The target is 8-oxo-dGTP diphosphatase from Bacillaceae.

Target sequence: MQRVTNCLIIKGEEVLLLKKPRRGWYAMPGGKMEAGESVYESVIREVREETGLTIIGPQLSSVATMTKASASAALKEWMMFTFITDRFSGELVDESPEGELEWIPISEIDSIPTAPSDRFIHQALLTKKKRLYASFDLDEDDQLNDYRVNEQ

Starting minibinder, 72 residues: QPPITNEQIERFLDAVLDDIEDFNDEEVYEQAGAKYEEYRAELEAQGETLSPEAQRLKQEFEEAYAEYLRRQ

Predicted starting complex, target first:
């Protein structure tokens, strides 16, 4: 089972997102966990690689099981571990190979293009200030076929 | 079994290219390539050729795979 770690990085009333170049959806900085890493080590490494920032004290705030009917007919299944922090050091890179980095006002997060499952994460972590536990079932276009969520 | 169409091949390749943004693994390229060849063979058996859009998407896929291999 694939494991993914990502992070909501907050500066004041803004959150750092990455606009994917092909699809144009904004995503949380993150990526594939490597063998032998903890989820904590993975998220710090991924954020540094993609953004140039070193996040400090990230808190695990969402765990989701993701399933997707792949276009290649293989069912994809992965776990997604989402952290949040407002502490970091370093400077943003000018260009990320993963896409364009932007500070997005949190008040605008519902109006930008994102994966439908990410909207649940944004609402829970940024608006409601709750932890999220979820199962998201995606079609081949990343639209939700079904979901189950618990907020704490 | 319904016939394969160029639109279905276009949607398939488009979805594969989106998947690559999130999962850039050799298995994704190999599985998608094999499925594409199945679809292409079915299309040819029906007496049809790839649309210009399907050709463009296939070229984009091949370029992505070549770039992936260069980074190994």
């Amino acid at each position: 089972m694939q494991r993914v770690t990502n992070c909501l990085i907050i500066k004041g009333e803004e959150v750092l997102l990455l606009k994917k170049p092909r699809r144009g959806w904004y995503a949380m900085p993150g990526g594939k966990m490597e063998a032998g890493e903890s989820v904590y080590e993975s998220v710090i490494r991924e954020v540094r690689e993609e953004t140039g920032l070193t996040i400090i004290g990230p808190q695990l705030s969402s765990v989701a099981t993701m399933t997707k009917a792949s276009a290649s007919a293989a069912l994809k299944e992965w776990m997604m571990f989402t952290f949040i922090t407002d502490r970091f050091s370093g400077e943003l890179v000018d260009e990320s190979p993963e896409g364009e980095l932007e500070w997005i006002p949190i008040s605008e997060i519902d109006s930008i293009p994102t994966a439908p499952s990410d909207r649940f994460i944004h609402q829970a972590l940024l608006t409601k200030k709750k932890r999220l536990y979820a199962s998201f079932d995606l079609d081949e276009d990343d639209q939700l076929n079904d979901y189950r969520v618990n907020e704490q | 079994q319904p016939p394969i169409t160029n639109e279905q091949i276009e949607r398939f390749l488009d979805a594969v290219l989106d998947d690559i943004e999130d999962f850039n693994d050799e298995e994704v390229y190999e599985q998608a390539g094999a499925k594409y060849e199945e679809y292409r063979a079915e299309l040819e058996a029906q007496g049809e050729t790839l649309s210009p859009e399907a050709q463009r998407l296939k070229q984009e896929f091949e370029e992505a795979y070549a770039e992936y291999l260069r980074r190994q």

Nothing here is measured in a lab: the structures and the effects of the mutations are all computed predictions.

Round 1 makes Phe12→Met and Leu17→Ser in the binder's first helix. Once both are in, binding is expected to decrease relative to the starting design, which remains the incumbent, or best design so far. Phe12 originally rests against target Ala71, and Leu17 against target Arg22. The variant has no reliable docked position. Lost nonpolar packing is a plausible cause, though neither mutation can be singled out.

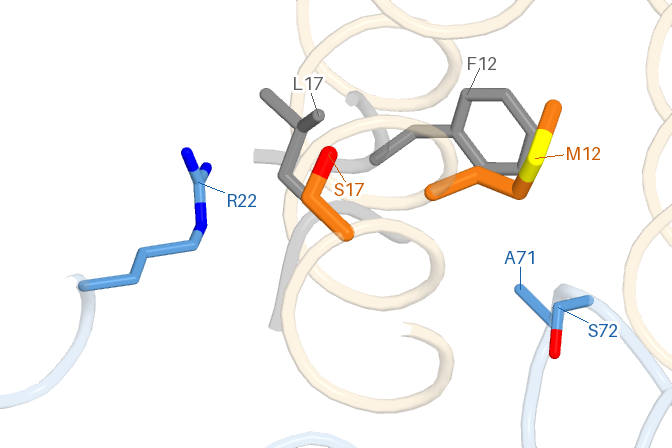
Phe12→Met and Leu17→Ser near target Arg22, Ala71 and Ser72, with old side chains in gray, new ones in orange and target residues in blue. These views use one predicted model apiece and draw its polar contacts as dashes; the text counts only contacts that most of the models share.

Round 2, Glu21→Thr with Phe23→Ile, is worth a look because it is predicted to impair binding. In the incumbent, Glu21 of helix 1 lies against target Lys20 and Arg22 and hydrogen-bonds to the Arg22 backbone, while Phe23, in the following loop, leans on target Trp78. The variant cannot be placed with confidence, so its new contacts are unknown. The pair is dropped.

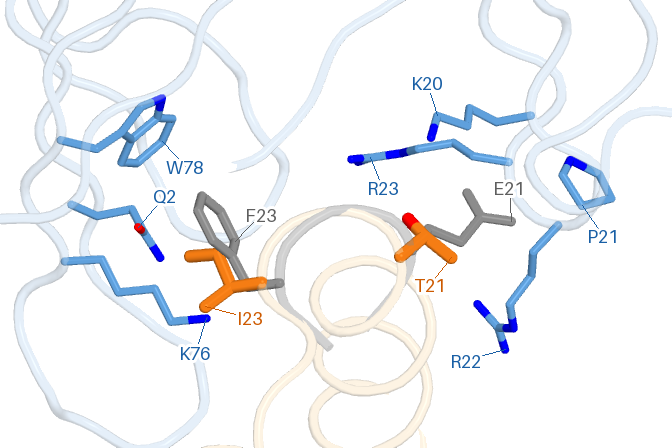
Glu21→Thr and Phe23→Ile, laid onto the earlier design's pose, near target Lys20, Arg22 and Trp78.

For round 3's Arg11→Ile and Leu17→Tyr, both in helix 1, the predicted binding outcome against the incumbent is a loss. Isoleucine cannot reproduce Arg11's salt bridge to target Asp141, and tyrosine may be too bulky where Leu17 meets target Arg22. With no dependable model of the complex, either explanation is a guess. Neither mutation stays.

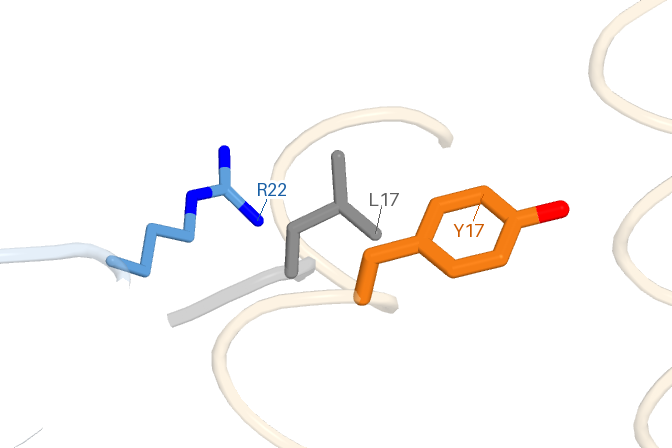
Leu17→Tyr beside target Arg22.

With Phe23→Ile alone in round 4, the binder is predicted to rank alongside the incumbent. This loop residue leaves target Trp78 for Gln2, Val4 and Leu75, and binder Asp19 also comes to rest on Leu75. One nonpolar side chain seems able to stand in for another, which points suspicion in round 2 toward Thr21 or the combination. The incumbent keeps Phe23.

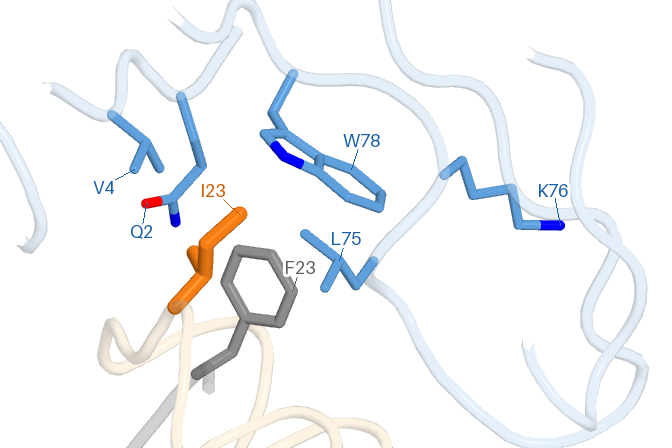
Phe23→Ile among target Gln2, Val4, Leu75 and Trp78.

As far as predicted binding goes, round 5's Glu21→Tyr is detrimental. A large aromatic ring replaces the carboxylate that hydrogen-bonds to the backbone of target Arg22, and no trustworthy bound arrangement emerges. The target's Lys20 to Arg23 stretch is rich in positive charge, so it probably suits a slender acid better. Glu21 stays.

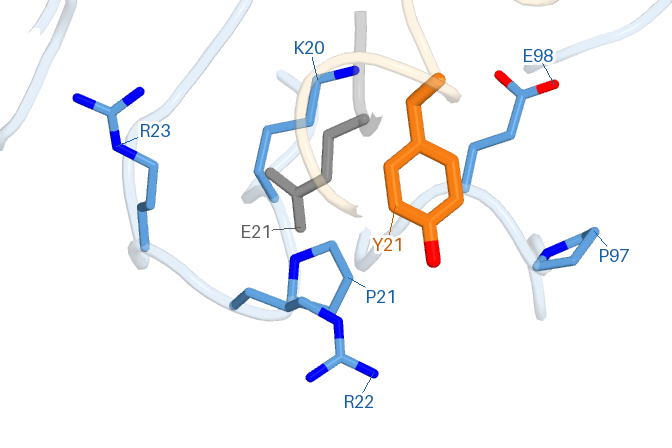
Glu21→Tyr near target Lys20, Pro21, Arg22 and Arg23.

Round 6 brings Val16→Trp and Asp18→Glu to helix 1: computed binding deteriorates versus the incumbent. Val16 has no consistent target contact, whereas Asp18 forms salt bridges with target Arg22 and Arg23. Both replacements are larger, so crowding is possible, but the variant's placement is too uncertain to tell. Both are discarded.

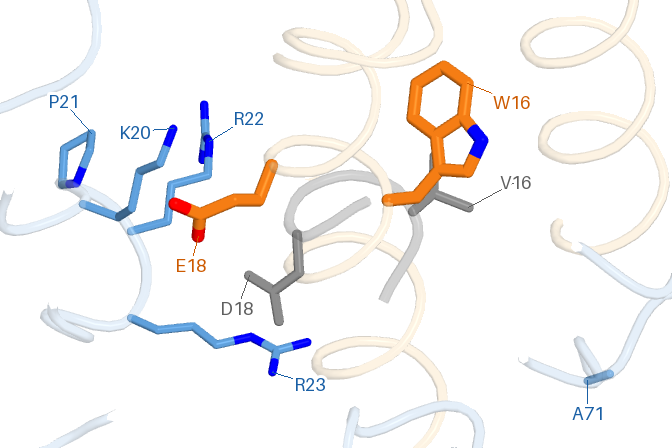
Val16→Trp and Asp18→Glu with target Arg22, Arg23 and Ala71.

Once Asp19→Glu is introduced in round 7, binding is expected to increase relative to the incumbent. This helix 1 position gives up a salt bridge to target Lys68 and instead hydrogen-bonds to Ser70, Ser72 and the backbone of Ala71. Binder Gln31 also settles against target Ala74. The charge is unchanged, so the likely benefit is reach: an extra methylene lets the carboxylate find hydrogen-bond donors in this target loop. Glu19 is carried forward.

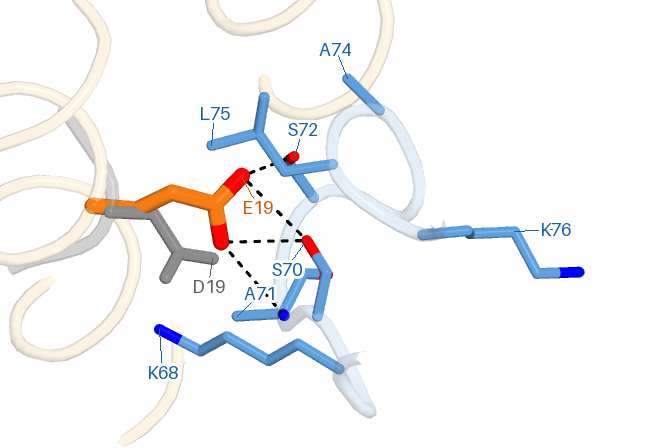
Asp19→Glu with target Lys68, Ser70, Ala71 and Ser72.

Round 8's Asp18→Asn deserves a look because it improves modelled binding. The salt bridge to target Arg22 becomes a hydrogen bond, while packing against target Arg23 persists. These contacts do not really explain the gain. Perhaps, with binder Asp14 and Glu60 also near Arg22, a neutral amide keeps a polar contact while easing repulsion among the acids. Asn18 joins the incumbent.

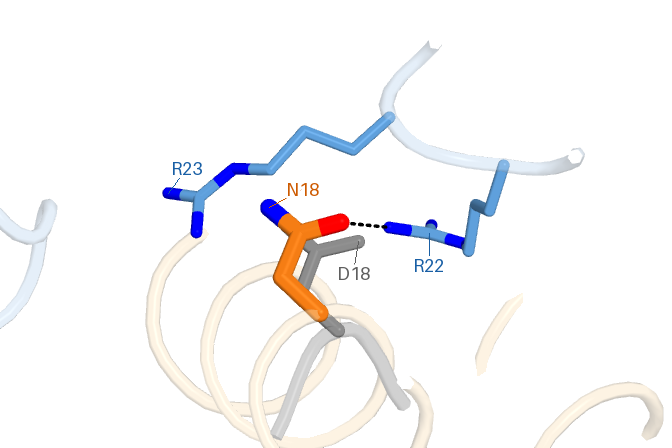
Asp18→Asn beside target Arg22 and Arg23.

Round 9 combines Glu21→Lys with Glu27→Asn, and the predicted outcome for binding, compared with the incumbent, is a large loss. By now Glu21 hydrogen-bonds to the backbones of target Arg22 and Arg23, while Glu27, in helix 2, only grazes target Ala74. The variant finds no convincing place on the target. Putting a positive charge beside a basic loop is the likelier problem, although the pairing leaves that unproven. Both mutations are rejected.

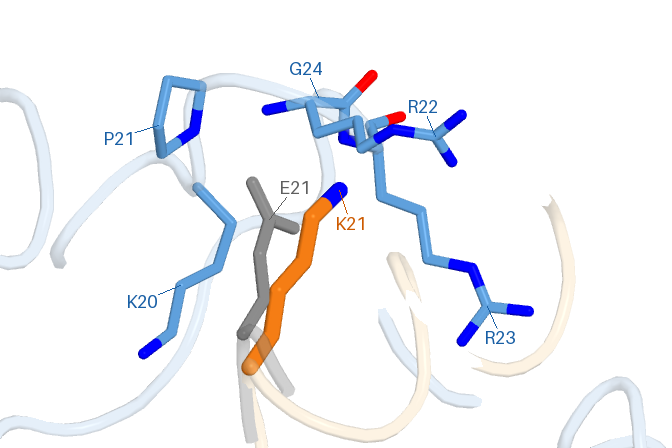
Glu21→Lys, laid onto the earlier design's pose, near target Lys20, Arg22 and Arg23.

With Glu21→Ala in round 10, the binder is predicted to rank far below the incumbent. Alanine retains the backbone hydrogen bond to target Lys20, but loses the packing against Lys20 and Arg22 and the bonds to the Arg22 and Arg23 backbones. Binder Asp14 also loses its backbone hydrogen bond to Arg22. Alanine is too small to crowd anything, which suggests that the glutamate side chain itself anchors this region. Glu21 is retained.

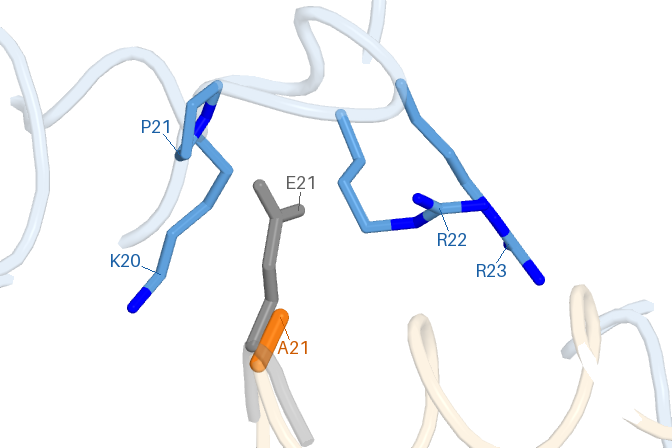
Glu21→Ala with target Lys20, Pro21, Arg22 and Arg23.

In terms of expected binding, round 11's Asp14→Trp plus Arg71→Phe is detrimental. In helix 1, Asp14's salt bridge and backbone hydrogen bond to target Arg22 give way to simple packing. In helix 3, binder Arg71 brushes target Pro97, while phenylalanine makes no lasting contact. The hydrogen bonds from binder Asn18 to target Arg22 and binder Glu19 to target Ser70 also vanish. Packing may be a poor substitute for this polar network, and the pair is set aside.

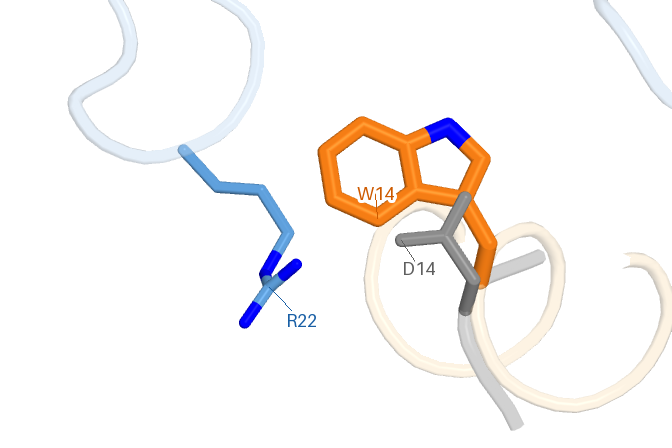
Asp14→Trp beside target Arg22.

Round 12 makes Asp25→Gln and Glu63→Asp: predicted binding improves over the incumbent. In the binder's loop, Gln25 keeps a hydrogen bond to target Gln2 but gives up Asp25's salt bridge to target Lys32. Position 63, in helix 3, has no regular target contact before or after. The contacts offer no explanation, and neither mutation can claim the credit alone. Both are carried forward.

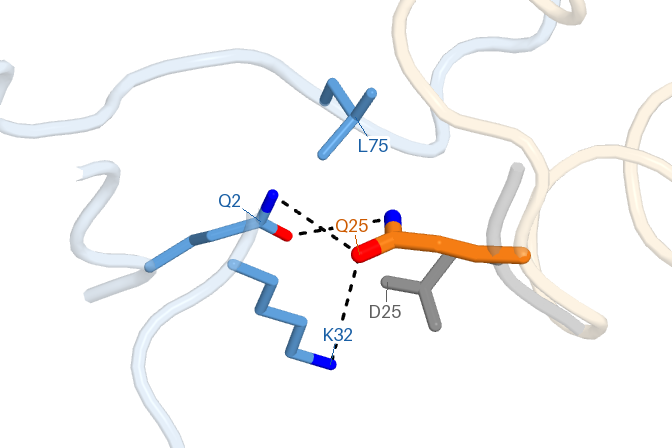
Asp25→Gln with target Gln2, Lys32 and Leu75.

Once round 13's Glu60→Gln is in place, binding is expected to stay about level with the incumbent. From helix 3, Glu60 lies against target Arg22 and forms a salt bridge with it, whereas glutamine hardly makes contact. Meanwhile, binder Lys35 gains a hydrogen bond to the backbone of target Ala71. Either the salt bridge contributes little or the new bond offsets its loss. The incumbent keeps Glu60.

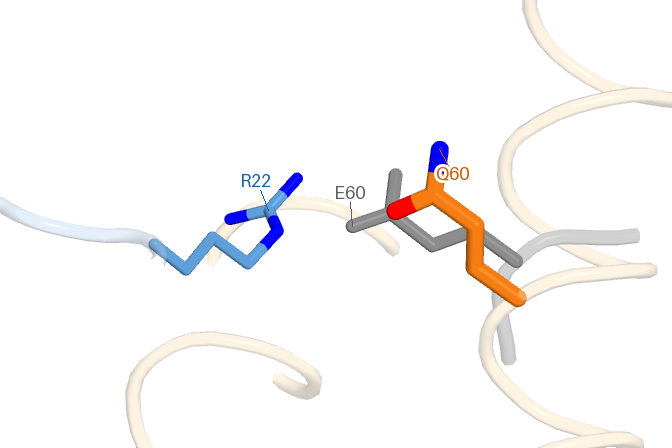
Glu60→Gln beside target Arg22.

Round 14, Glu21→Asp with Asp22→Leu in helix 1, merits a look because it is computed to impair binding. The shorter Asp21 still bonds to the target's Arg22 backbone but loses the hydrogen bonds to Lys20 and Arg23. Leu22 replaces a close approach of like charges with packing against target Asp142. Elsewhere, binder Phe12 shifts from target Ala71 to Ser72, binder Val16 leaves Ala71, and binder Glu19 loses target Ser70. Charge without reach may be insufficient at position 21, though the two mutations are not tested separately. Neither is kept.

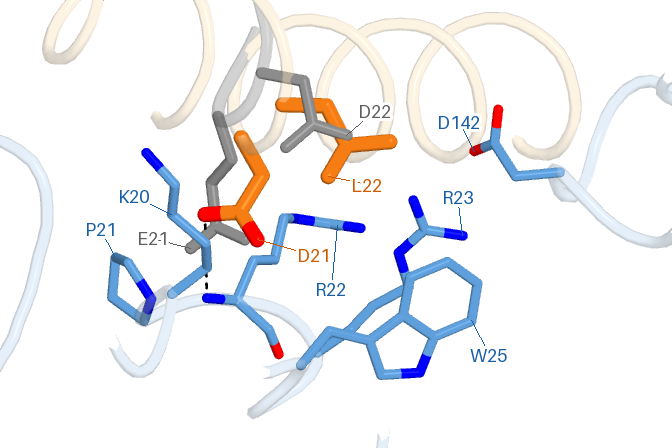
Glu21→Asp and Asp22→Leu with target Lys20, Arg22, Arg23 and Asp142.

For Val28→Ile and Glu53→Lys in round 15, the predicted binding outcome against the incumbent is a gain. In helix 2, Ile28 sits against target Ala74 and Leu75, as valine does. Position 53, in helix 3, makes no persistent target contact in either form. Binder Lys35 gains a hydrogen bond to the target's Ala71 backbone, while binder Val16 leaves Ala71 and binder Glu19 loses its bond to target Ser70. Isoleucine may fill the nonpolar patch better, but the charge reversal could also matter. Both enter the incumbent.

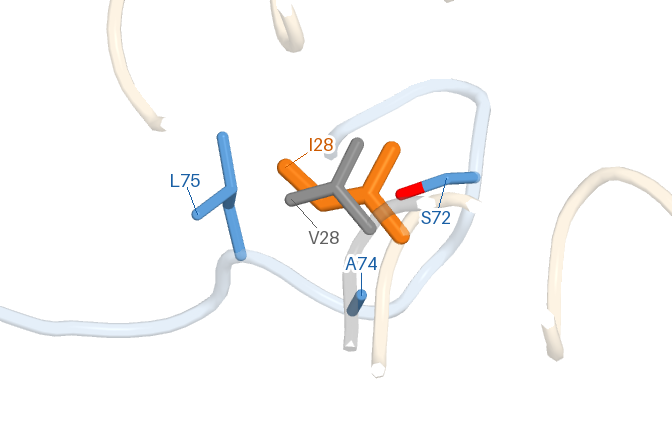
Val28→Ile with target Ser72, Ala74 and Leu75.

With Asn18→Ser and Glu60→Trp in round 16, the binder is predicted to rank far below the incumbent. Asn18 hydrogen-bonds to target Arg22 and rests on Arg23, but the shorter serine only skims them. Trp60 replaces a salt bridge to target Arg22 with packing, and binder Gln25 loses its bond to target Gln2. Since round 13 tolerates losing that salt bridge, serine's short reach or tryptophan's bulk seems a likelier cause. The pair is dropped.

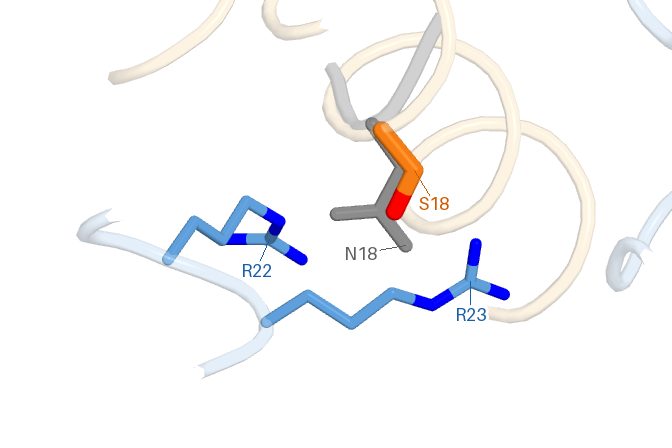
Asn18→Ser beside target Arg22 and Arg23.

The best design overall is the one from round 15, carrying Asp18→Asn, Asp19→Glu, Asp25→Gln, Val28→Ile, Glu53→Lys and Glu63→Asp. It is predicted to bind far better than the starting design, with a confidently modelled interface.

Final sequence: QPPITNEQIERFLDAVLNEIEDFNQEEIYEQAGAKYEEYRAELEAQGETLSPKAQRLKQEFEDAYAEYLRRQ

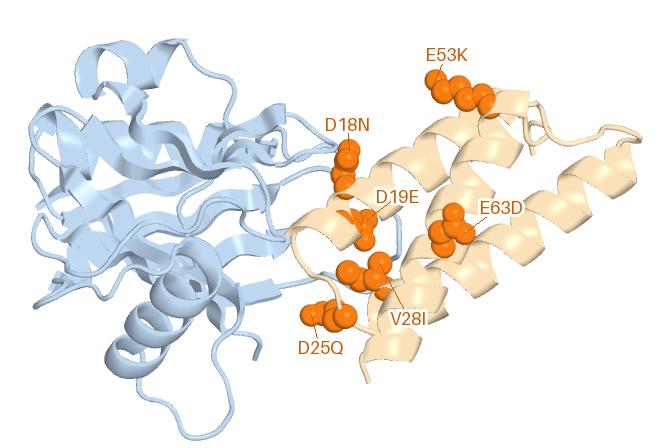
The whole final complex, with the target in pale blue, the binder in pale orange and side chains that differ from the start as orange spheres.

The predictions favor a binder that engages two target loops, chiefly through helix 1. At the basic loop holding target Arg22 and Arg23, the clearest preference is for glutamate at binder position 21, apparently because it combines negative charge with the reach to bond to the backbone. Position 18 does better with neutral asparagine than with aspartate. Binder Asp14, Leu17 and Glu60 also surround Arg22, although the first two are changed only in pairs and position 60 tolerates glutamine.

At the target loop from Ser70 to Leu75, the predictions favor glutamate over aspartate at binder position 19, which ends up hydrogen-bonded to Ala71 and Ser72. Binder Phe12 and Ile28 supply nonpolar packing here, though neither is tested alone. Position 23 accepts phenylalanine or isoleucine against target Val4 and Leu75, and binder Arg11 retains a separate salt bridge to target Asp141.

The modelled results argue against shortening Glu21, making it aromatic or reversing its charge. They also suggest avoiding new aromatic bulk around target Arg22, since every variant that adds it fares worse. Well-placed hydrogen bonds and side chains of suitable length appear to serve this target better than simply collecting salt bridges.